# Substitutions in an antibody Fv against a ParB C-terminal domain-containing protein

A lone tryptophan is the only aromatic residue at this site, which otherwise consists largely of charged and polar residues on strands and a short loop. The target is a centromere-binding protein ParB C-terminal domain-containing protein from Actinomycetes. All structures were generated by modelling, and all effects on binding were predicted from them rather than measured.

Target sequence: MAYFRVRMTDGSVRTQKALRMRTDAHNLYLEDRTAGAWRPVLERSLHEVEQLQRRFTENNGNWVWGPEPLPAPSSGTEA

Starting Fv: VH: EVQLVQSGAEVKKPGESLKISCKGSGYTFTNAFISWVRQMPGKGLEWMGFIRPDNGKTNYAPSFQGQVTISADKSISTAYLQWSSLKASDTAMYYCAREEINFKVLGFDSWGQGTLVTVSS VL: DIQMTQSPSSLSASVGDRVTITCRASQSISEELAWYQQKPGKAPKLLIYAASTLQSGVPSRFSGSGSGTDFTLTISSLQPEDFATYYCQQYVSKRRTFGQGTKVEIK

Predicted structure:
């Protein structure tokens, strides 16, 4: 489980807990896994995404937010 | 040091136009939203709207949509709040505040000193 | 739009007291909440963002907590300079909204 922070181009902000992040040609998805299936918990158009962050744990045990690159596009097929 | 410096106090009559300014320094002006916040005498803070200076896009609170115009001139690092016809109920303190687009800090991390606008007949 | 309701509207406290102010959102705002301090005749000052992250230069006696709809600002030991009005504000929506404010007065 990871924490993601998404800033939209319109200034809105969302912090979302999710297992993974993926994209397709049009959208960003943050997803959880329920009953063996991936389920989106957040879906946003890529054109509306300004910046992404992920929460990281430092060596001292504190956590910080750092930039998160967009993943390569995928079909979202199950693994 | 980030600074937002606002234009001076204004005394106006109902029906007059007004444009007040907020000049930013100590940061790249186009890397932050500029919001305007109203505080009526003895009252709380009201978010009016913001502008994104890099592209000029605005968003307004519903009660201020069509009542004021927010604009910016990025060549001089200045945002504006403008009325075409002031009302006595526009008497208030007006603050500008910035919020970084590429959010190291969220929220309004720098504020102007405020511009007092007094509208009376 | 998202309404922010603060409680109490005002309180009286002595230097050294523990002070707690609450803020409730009309719908979930996750952690996207800021706290500001405003003294008479001055612009507001950012204290806390992301519900619990202390802004640089803010004393450690200030702390924030909460997620979803219920948030708390705590001052662990009130100092003379802390008598002010405090505002919460959500930034999850493009249309930001403030709470109505909580005035902390000397008693």
């Amino acid at each position: 489980m990871a924490y993601f922070r998404v800033r939209m181009t319109d200034g809105s902000v969302r912090t979302q807990k999710a297992l993974r992040m993926r994209t397709d040609a049009h959208n960003l998805y943050l997803e959880d896994r329920t009953a063996g299936a991936w389920r989106p918990v957040l879906e946003r158009s890529l054109h509306e995404v300004e910046q992404l962050q992920r929460r990281f744990t430092e060596n001292n045990g504190n956590w910080v937010w750092g930039p998160e690159p967009l993943p390569a596009p995928s079909s979202g097929t199950e693994a | 040091e980030v600074q937002l410096v606002q234009s001076g106090a204004e005394v106006k009559k109902p029906g007059e136009s007004l444009k007040i300014s907020c000049k930013g320094s100590g940061y790249t002006f186009t890397n932050a939203f500029i919001s305007w916040v109203r505080q009526m005498p003895g009252k709380g803070l009201e978010w009016m709207g913001f502008i994104r200076p890099d592209n000029g896009k605005t968003n307004y609170a519903p009660s201020f949509q069509g009542q004021v115009t927010i604009s910016a001139d990025k060549s001089i690092s200045t945002a504006y709040l403008q009325w075409s016809s002031l009302k006595a109920s526009d008497t208030a303190m007006y603050y500008c505040a910035r919020e970084e687009i590429n959010f190291k800090v969220l929220g309004f991390d720098s504020w102007g000193q405020g511009t007092l606008v007094t509208v009376s007949s | 739009d998202i309404q922010m309701t603060q409680s109490p509207s005002s309180l009286s406290a002595s230097v050294g007291d523990r002070v707690t102010i609450t803020c409730r959102a009309s719908q979930s705002i996750s952690e996207e909440l800021a706290w500001y301090q405003q003294k008479p005749g001055k612009a507001p000052k950012l204290l806390i963002y992301a519900a619990s992250t202390l802004q640089s230069g803010v004393p450690s006696r200030f702390s924030g907590s909460g997620s979803g709809t219920d948030f708390t600002l705590t001052i662990s030991s009130l100092q003379p300079e802390d008598f002010a009005t405090y505002y919460c504000q959500q930034y999850v929506s493009k249309r930001r909204t403030f709470g109505q404010g909580t005035k902390v007065e000397i008693k």

Numbering is sequential along each chain. Antibody residues are marked heavy or light, and all others belong to the target. At the start, heavy CDR-H3 lay against Arg5, Arg7, Glu50, Gln51 and Gln53, while the light chain met the stretch from Asp10 to Thr15. Each round modified the working design, the best obtained up to that point.

## Round 1: light V92Y

Light V92Y, in CDR-L3, was predicted to be a large improvement and was carried forward. The valine had formed a backbone hydrogen bond with Val13. The tyrosine instead packed against Arg14 and hydrogen-bonded to it through both backbone and side chain. Light Glu31 also gained contacts with Arg5 and Thr15, and light Glu32 with Arg14. An aromatic ring with a hydroxyl suits arginine's long, polar side chain, which plausibly explains the gain.

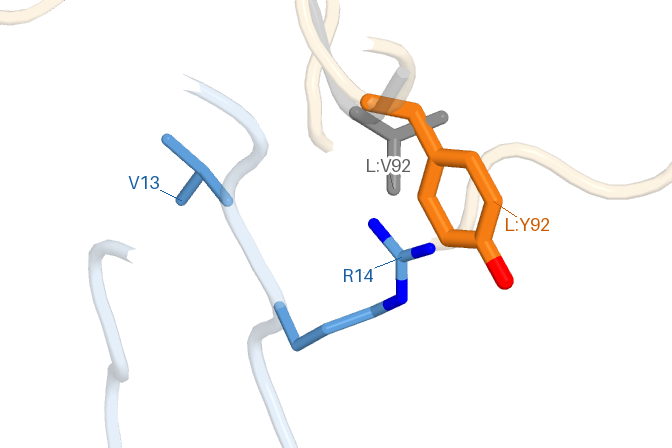
Light V92Y beside Val13 and Arg14, with the old side chain gray, the new one orange and target residues blue. In every panel, a dashed line is a polar contact in that particular model; the discussion ignores those that don't recur across predictions.

## Round 2: heavy R52Y

Heavy R52Y, in CDR-H2, seemed to hurt modelled binding severely and was discarded. The arginine had formed a salt bridge with Glu50 and a hydrogen bond to the Thr9 backbone. Tyrosine packed against Glu50 and hydrogen-bonded to it, but offered no charge and lost Thr9. New contacts with Asp10 and Gly11 nearby apparently could not compensate.

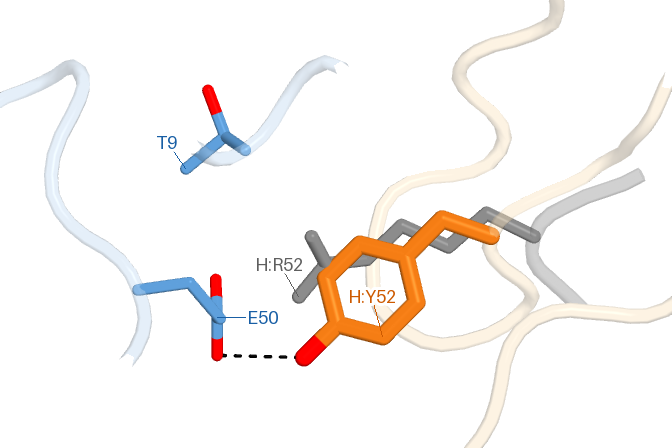
Heavy R52Y with target Thr9 and Glu50.

## Round 3: light K94S

The light K94S variant was predicted to keep about the strength of the working design, which was retained. Lysine and serine both rested against Asp10 from CDR-L3. The lysine had formed no salt bridge there, so its charge probably contributed little.

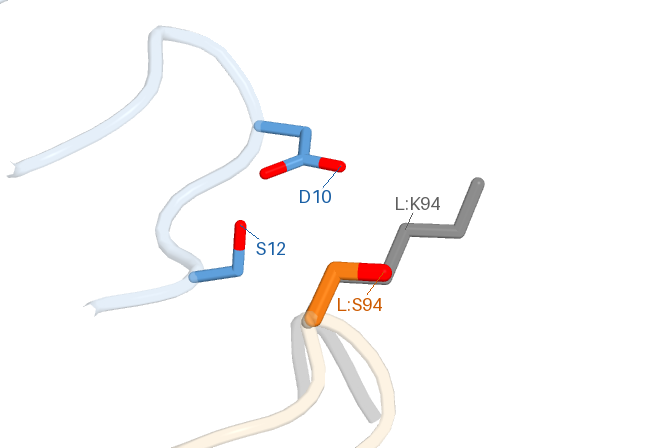
Light K94S with target Asp10 and Ser12.

## Round 4: heavy I101L + heavy N102H + light Y91D

Predicted binding after heavy I101L + heavy N102H + light Y91D was worse than that of the working design, and the set was dropped. In CDR-H3, heavy Leu101 kept the packing against Glu50 and added a backbone bond to Arg7. Heavy His102 hydrogen-bonded to Glu50 and Gln51, where asparagine had only grazed Gln51. In CDR-L3, light Asp91 exchanged tyrosine's packing on Val13 for a backbone bond. Removing a ring from this hydrophobic residue may have been costly, but no substitution was tested alone.

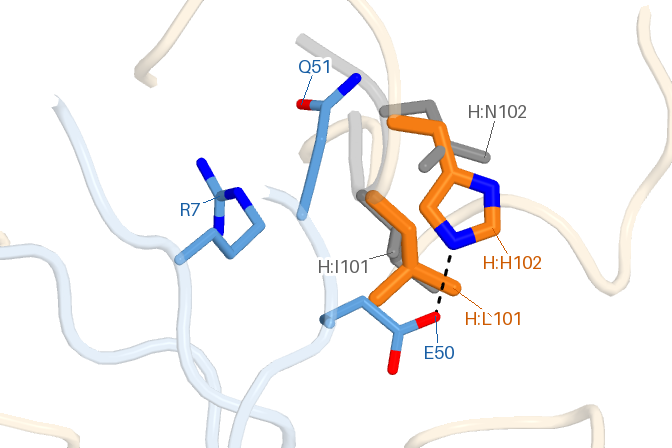
Heavy I101L + N102H with target Arg7, Glu50 and Gln51.

## Round 5: heavy F103L + heavy K104Y + light Y92V

Heavy F103L + heavy K104Y + light Y92V gave a large loss in computed affinity and was rejected. In CDR-H3, heavy Leu103 still packed against Arg5, Arg7 and Gln53 but lost phenylalanine's backbone bond to Gln51. Heavy Tyr104 only brushed Gln53 and Pro67, replacing a lysine with no steady contact. Light Val92 gave up the Arg14 interactions, and this reversal of round 1 probably accounted for part of the loss.

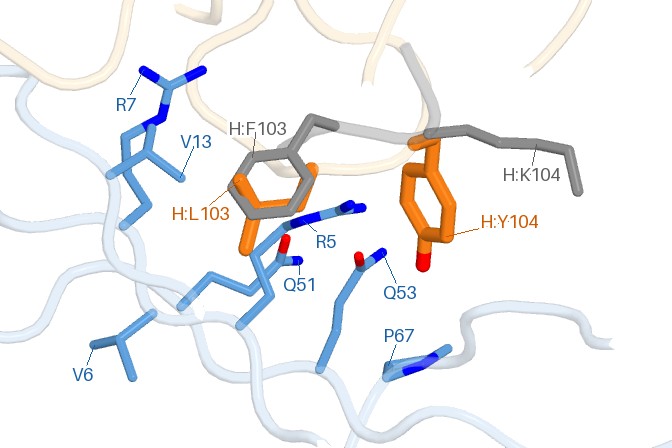
Heavy F103L + K104Y with target residues including Arg5, Arg7, Gln53 and Pro67.

## Round 6: heavy E99A

Heavy E99A, at the base of CDR-H3, was predicted to be a large impairment and was not kept. The glutamate had packed against Arg7 and formed a salt bridge with it. With alanine, the complex could not be modelled confidently. The glutamate may have mattered for its charge, for supporting the loop, or both.

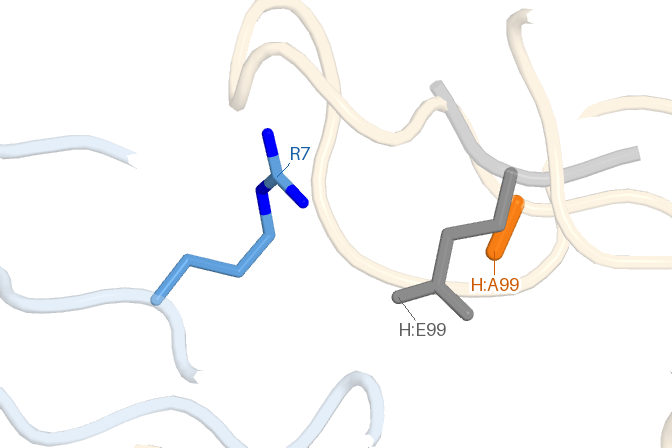
Heavy E99A with target Arg7.

## Round 7: heavy N102R

Heavy N102R seemed to help modelled binding and entered the working design. Asparagine had made only marginal contact with Gln51, whereas arginine formed a salt bridge with Glu50. A long, positive side chain appeared to suit this acidic spot. Heavy Glu99 meanwhile lost its salt bridge with Arg7, suggesting that this pairing alone did not explain round 6.

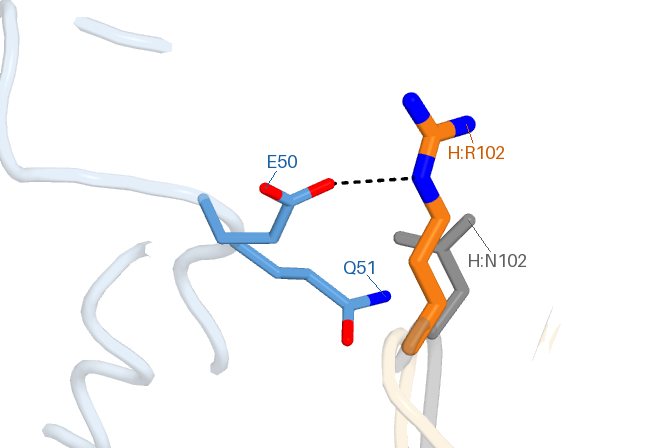
Heavy N102R with target Glu50 and Gln51.

## Round 8: light E32W

The light E32W variant was predicted to lose much strength against the working design and was set aside. This CDR-L1 glutamate had packed against Val13 and Arg14 and hydrogen-bonded to both the backbone and side chain of Thr15. Tryptophan reached Arg5 but lost the backbone bond. Its bulk may also have displaced CDR-H3, since heavy Leu106 left Arg5 and Val13, and heavy Glu100 lost its backbone bond to Arg7.

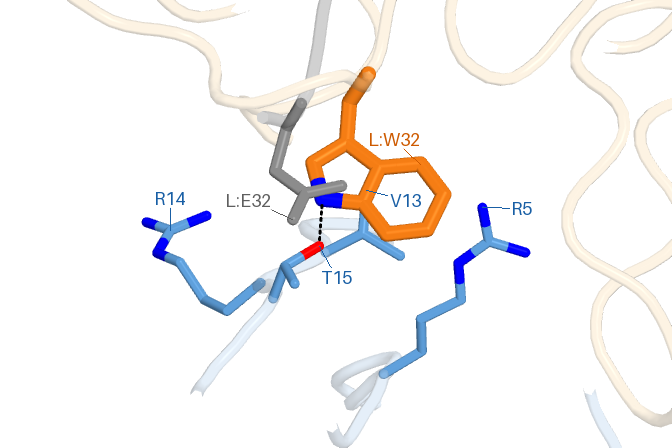
Light E32W with target Arg5, Val13, Arg14 and Thr15.

## Round 9: heavy N31G

Predicted binding after heavy N31G was on par with that of the working design, which stayed unchanged. Neither residue at this CDR-H1 position made steady contact with the target, consistent with the neutral result.

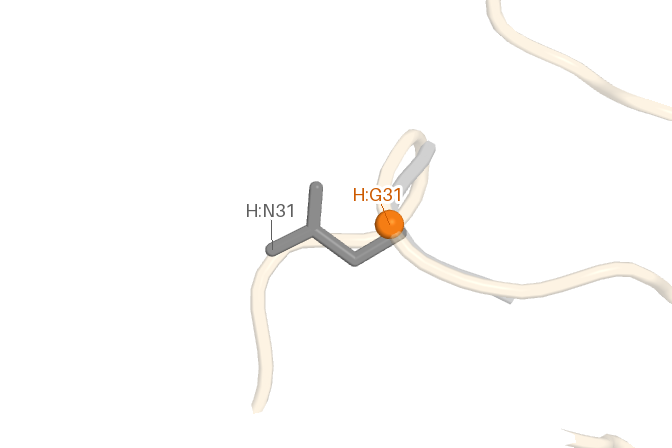
Heavy N31G, with no target residue close enough to be drawn.

## Round 10: heavy R102S + heavy F103P + light Y91L

Heavy R102S + heavy F103P + light Y91L produced a large drop in computed affinity and was discarded. The original residues had engaged Glu50, the surface around Arg5 and Arg7, and Val13, respectively. The variant yielded no reliable bound structure. Lost charge, lost aromatic packing and proline's backbone constraint were all possible causes, which could not be separated.

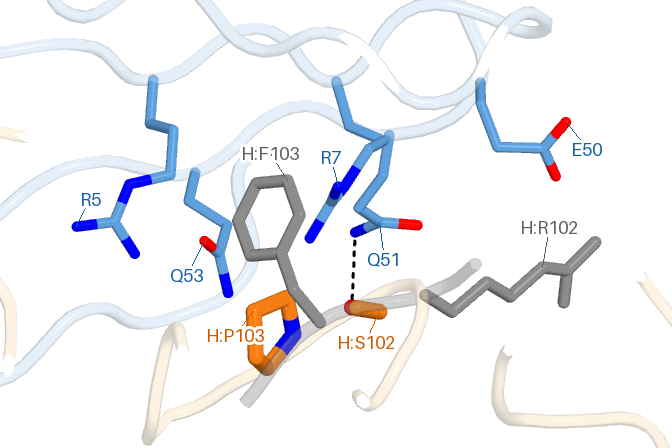
Heavy R102S + F103P with target Arg5, Arg7, Glu50, Gln51 and Gln53.

## Round 11: heavy F103Q

Heavy F103Q was a probable impairment in the predictions and was not adopted. Phenylalanine had packed against Arg5, Arg7 and Gln53, with backbone bonds to Gln51 and Gln53. Glutamine made only glancing contacts. In this version of the loop, the flexible polar side chain was apparently a poor replacement for the ring.

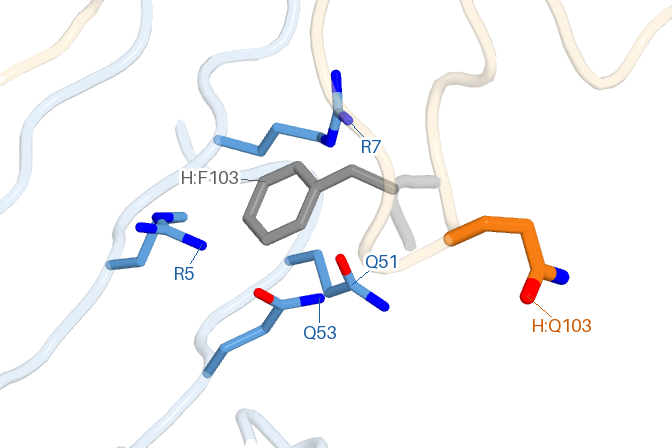
Heavy F103Q with target Arg5, Arg7, Gln51 and Gln53.

## Round 12: heavy R102N + heavy F103L + light Y92V

Heavy R102N + heavy F103L + light Y92V seemed to hurt modelled binding greatly and was rejected. Heavy Asn102 lost the Glu50 salt bridge, and light Val92 lost Arg14. Heavy Leu103 spread its packing to Val13 and Gln51 but lacked the backbone bond to Gln51. Both earlier gains had been undone, so the leucine's own effect remained unclear.

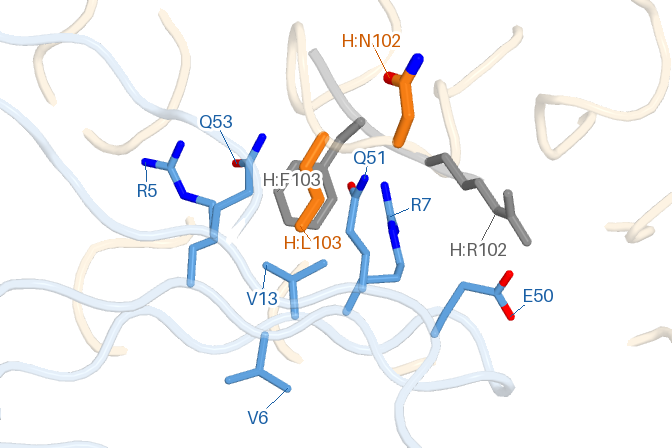
Heavy R102N + F103L with target residues including Arg5, Arg7, Glu50 and Gln51.

## Round 13: light E31P

The light E31P variant roughly matched the predicted strength of the working design and was not carried forward. In CDR-L1, proline preserved the packing against Thr15 but removed the salt bridge with Arg5. That bridge therefore seemed dispensable, and unlikely to have driven the gain in round 1.

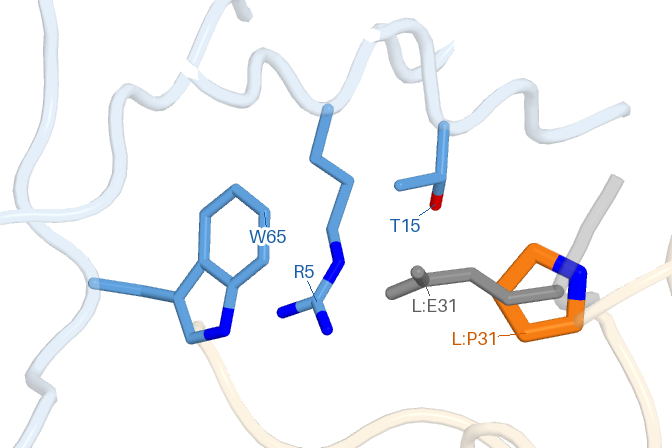
Light E31P with target Arg5, Thr15 and Trp65.

## Round 14: heavy E100P + heavy K104E + heavy V105P

Predicted binding after heavy E100P + K104E + V105P was better than that of the working design, and all three CDR-H3 substitutions were kept. Heavy Pro100 preserved the backbone bond to Arg7, while heavy position 105 still made no steady contact. Heavy Glu104 formed a salt bridge with Arg5, unlike the unengaged lysine. Heavy Phe103 was left with only a backbone bond to Arg7. Charge complementarity and a stiffer loop could both have helped, but neither was isolated.

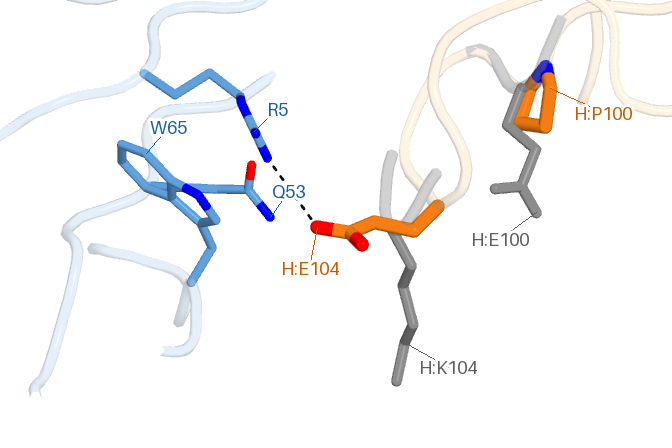
Heavy E100P + K104E with target Arg5, Gln53 and Trp65.

## Round 15: heavy F103T

Heavy F103T left computed affinity essentially unchanged, and the phenylalanine was retained. Both residues bonded to Arg7 through their backbone. In contrast to round 11, the ring had no packing to lose, which probably explains the tolerance.

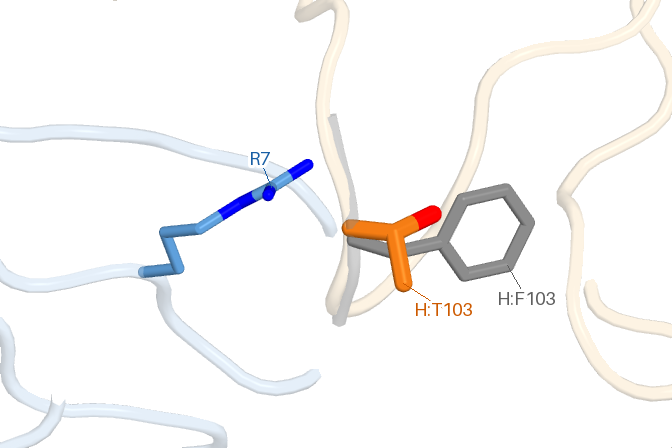
Heavy F103T with target Arg7.

## Final design

The best design came from round 14 and carried light V92Y with heavy E100P + N102R + K104E + V105P. Its interface was modelled confidently, and it was predicted to bind far better than the starting Fv.

Final Fv: VH: EVQLVQSGAEVKKPGESLKISCKGSGYTFTNAFISWVRQMPGKGLEWMGFIRPDNGKTNYAPSFQGQVTISADKSISTAYLQWSSLKASDTAMYYCAREPIRFEPLGFDSWGQGTLVTVSS VL: DIQMTQSPSSLSASVGDRVTITCRASQSISEELAWYQQKPGKAPKLLIYAASTLQSGVPSRFSGSGSGTDFTLTISSLQPEDFATYYCQQYYSKRRTFGQGTKVEIK

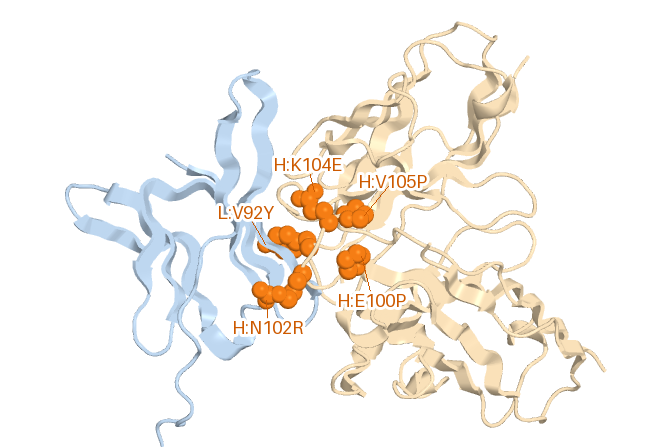
The final complex, with the target pale blue, the Fv pale orange and side chains that differ from the start as orange spheres.

## What the predictions favored

Along the Val13 to Thr15 strand, the predictions favored tyrosine at light 92 against Arg14, and glutamate at light 32 to hydrogen-bond Thr15. Light Tyr91 covered Val13, although it was never varied alone. Glu50 was best served by arginines at heavy 52 and 102. Arg7 was held by the CDR-H3 backbone, and Arg5 paired with heavy Glu104, which was favored as part of a set with prolines at heavy 100 and 105.

Light 31, light 94 and heavy 31 tolerated the replacements tried, while heavy 103 appeared to benefit from its ring only when that ring packed against the target. The predictions argued against tryptophan at light 32, removing either arginine facing Glu50, and shortening heavy Glu99 to alanine.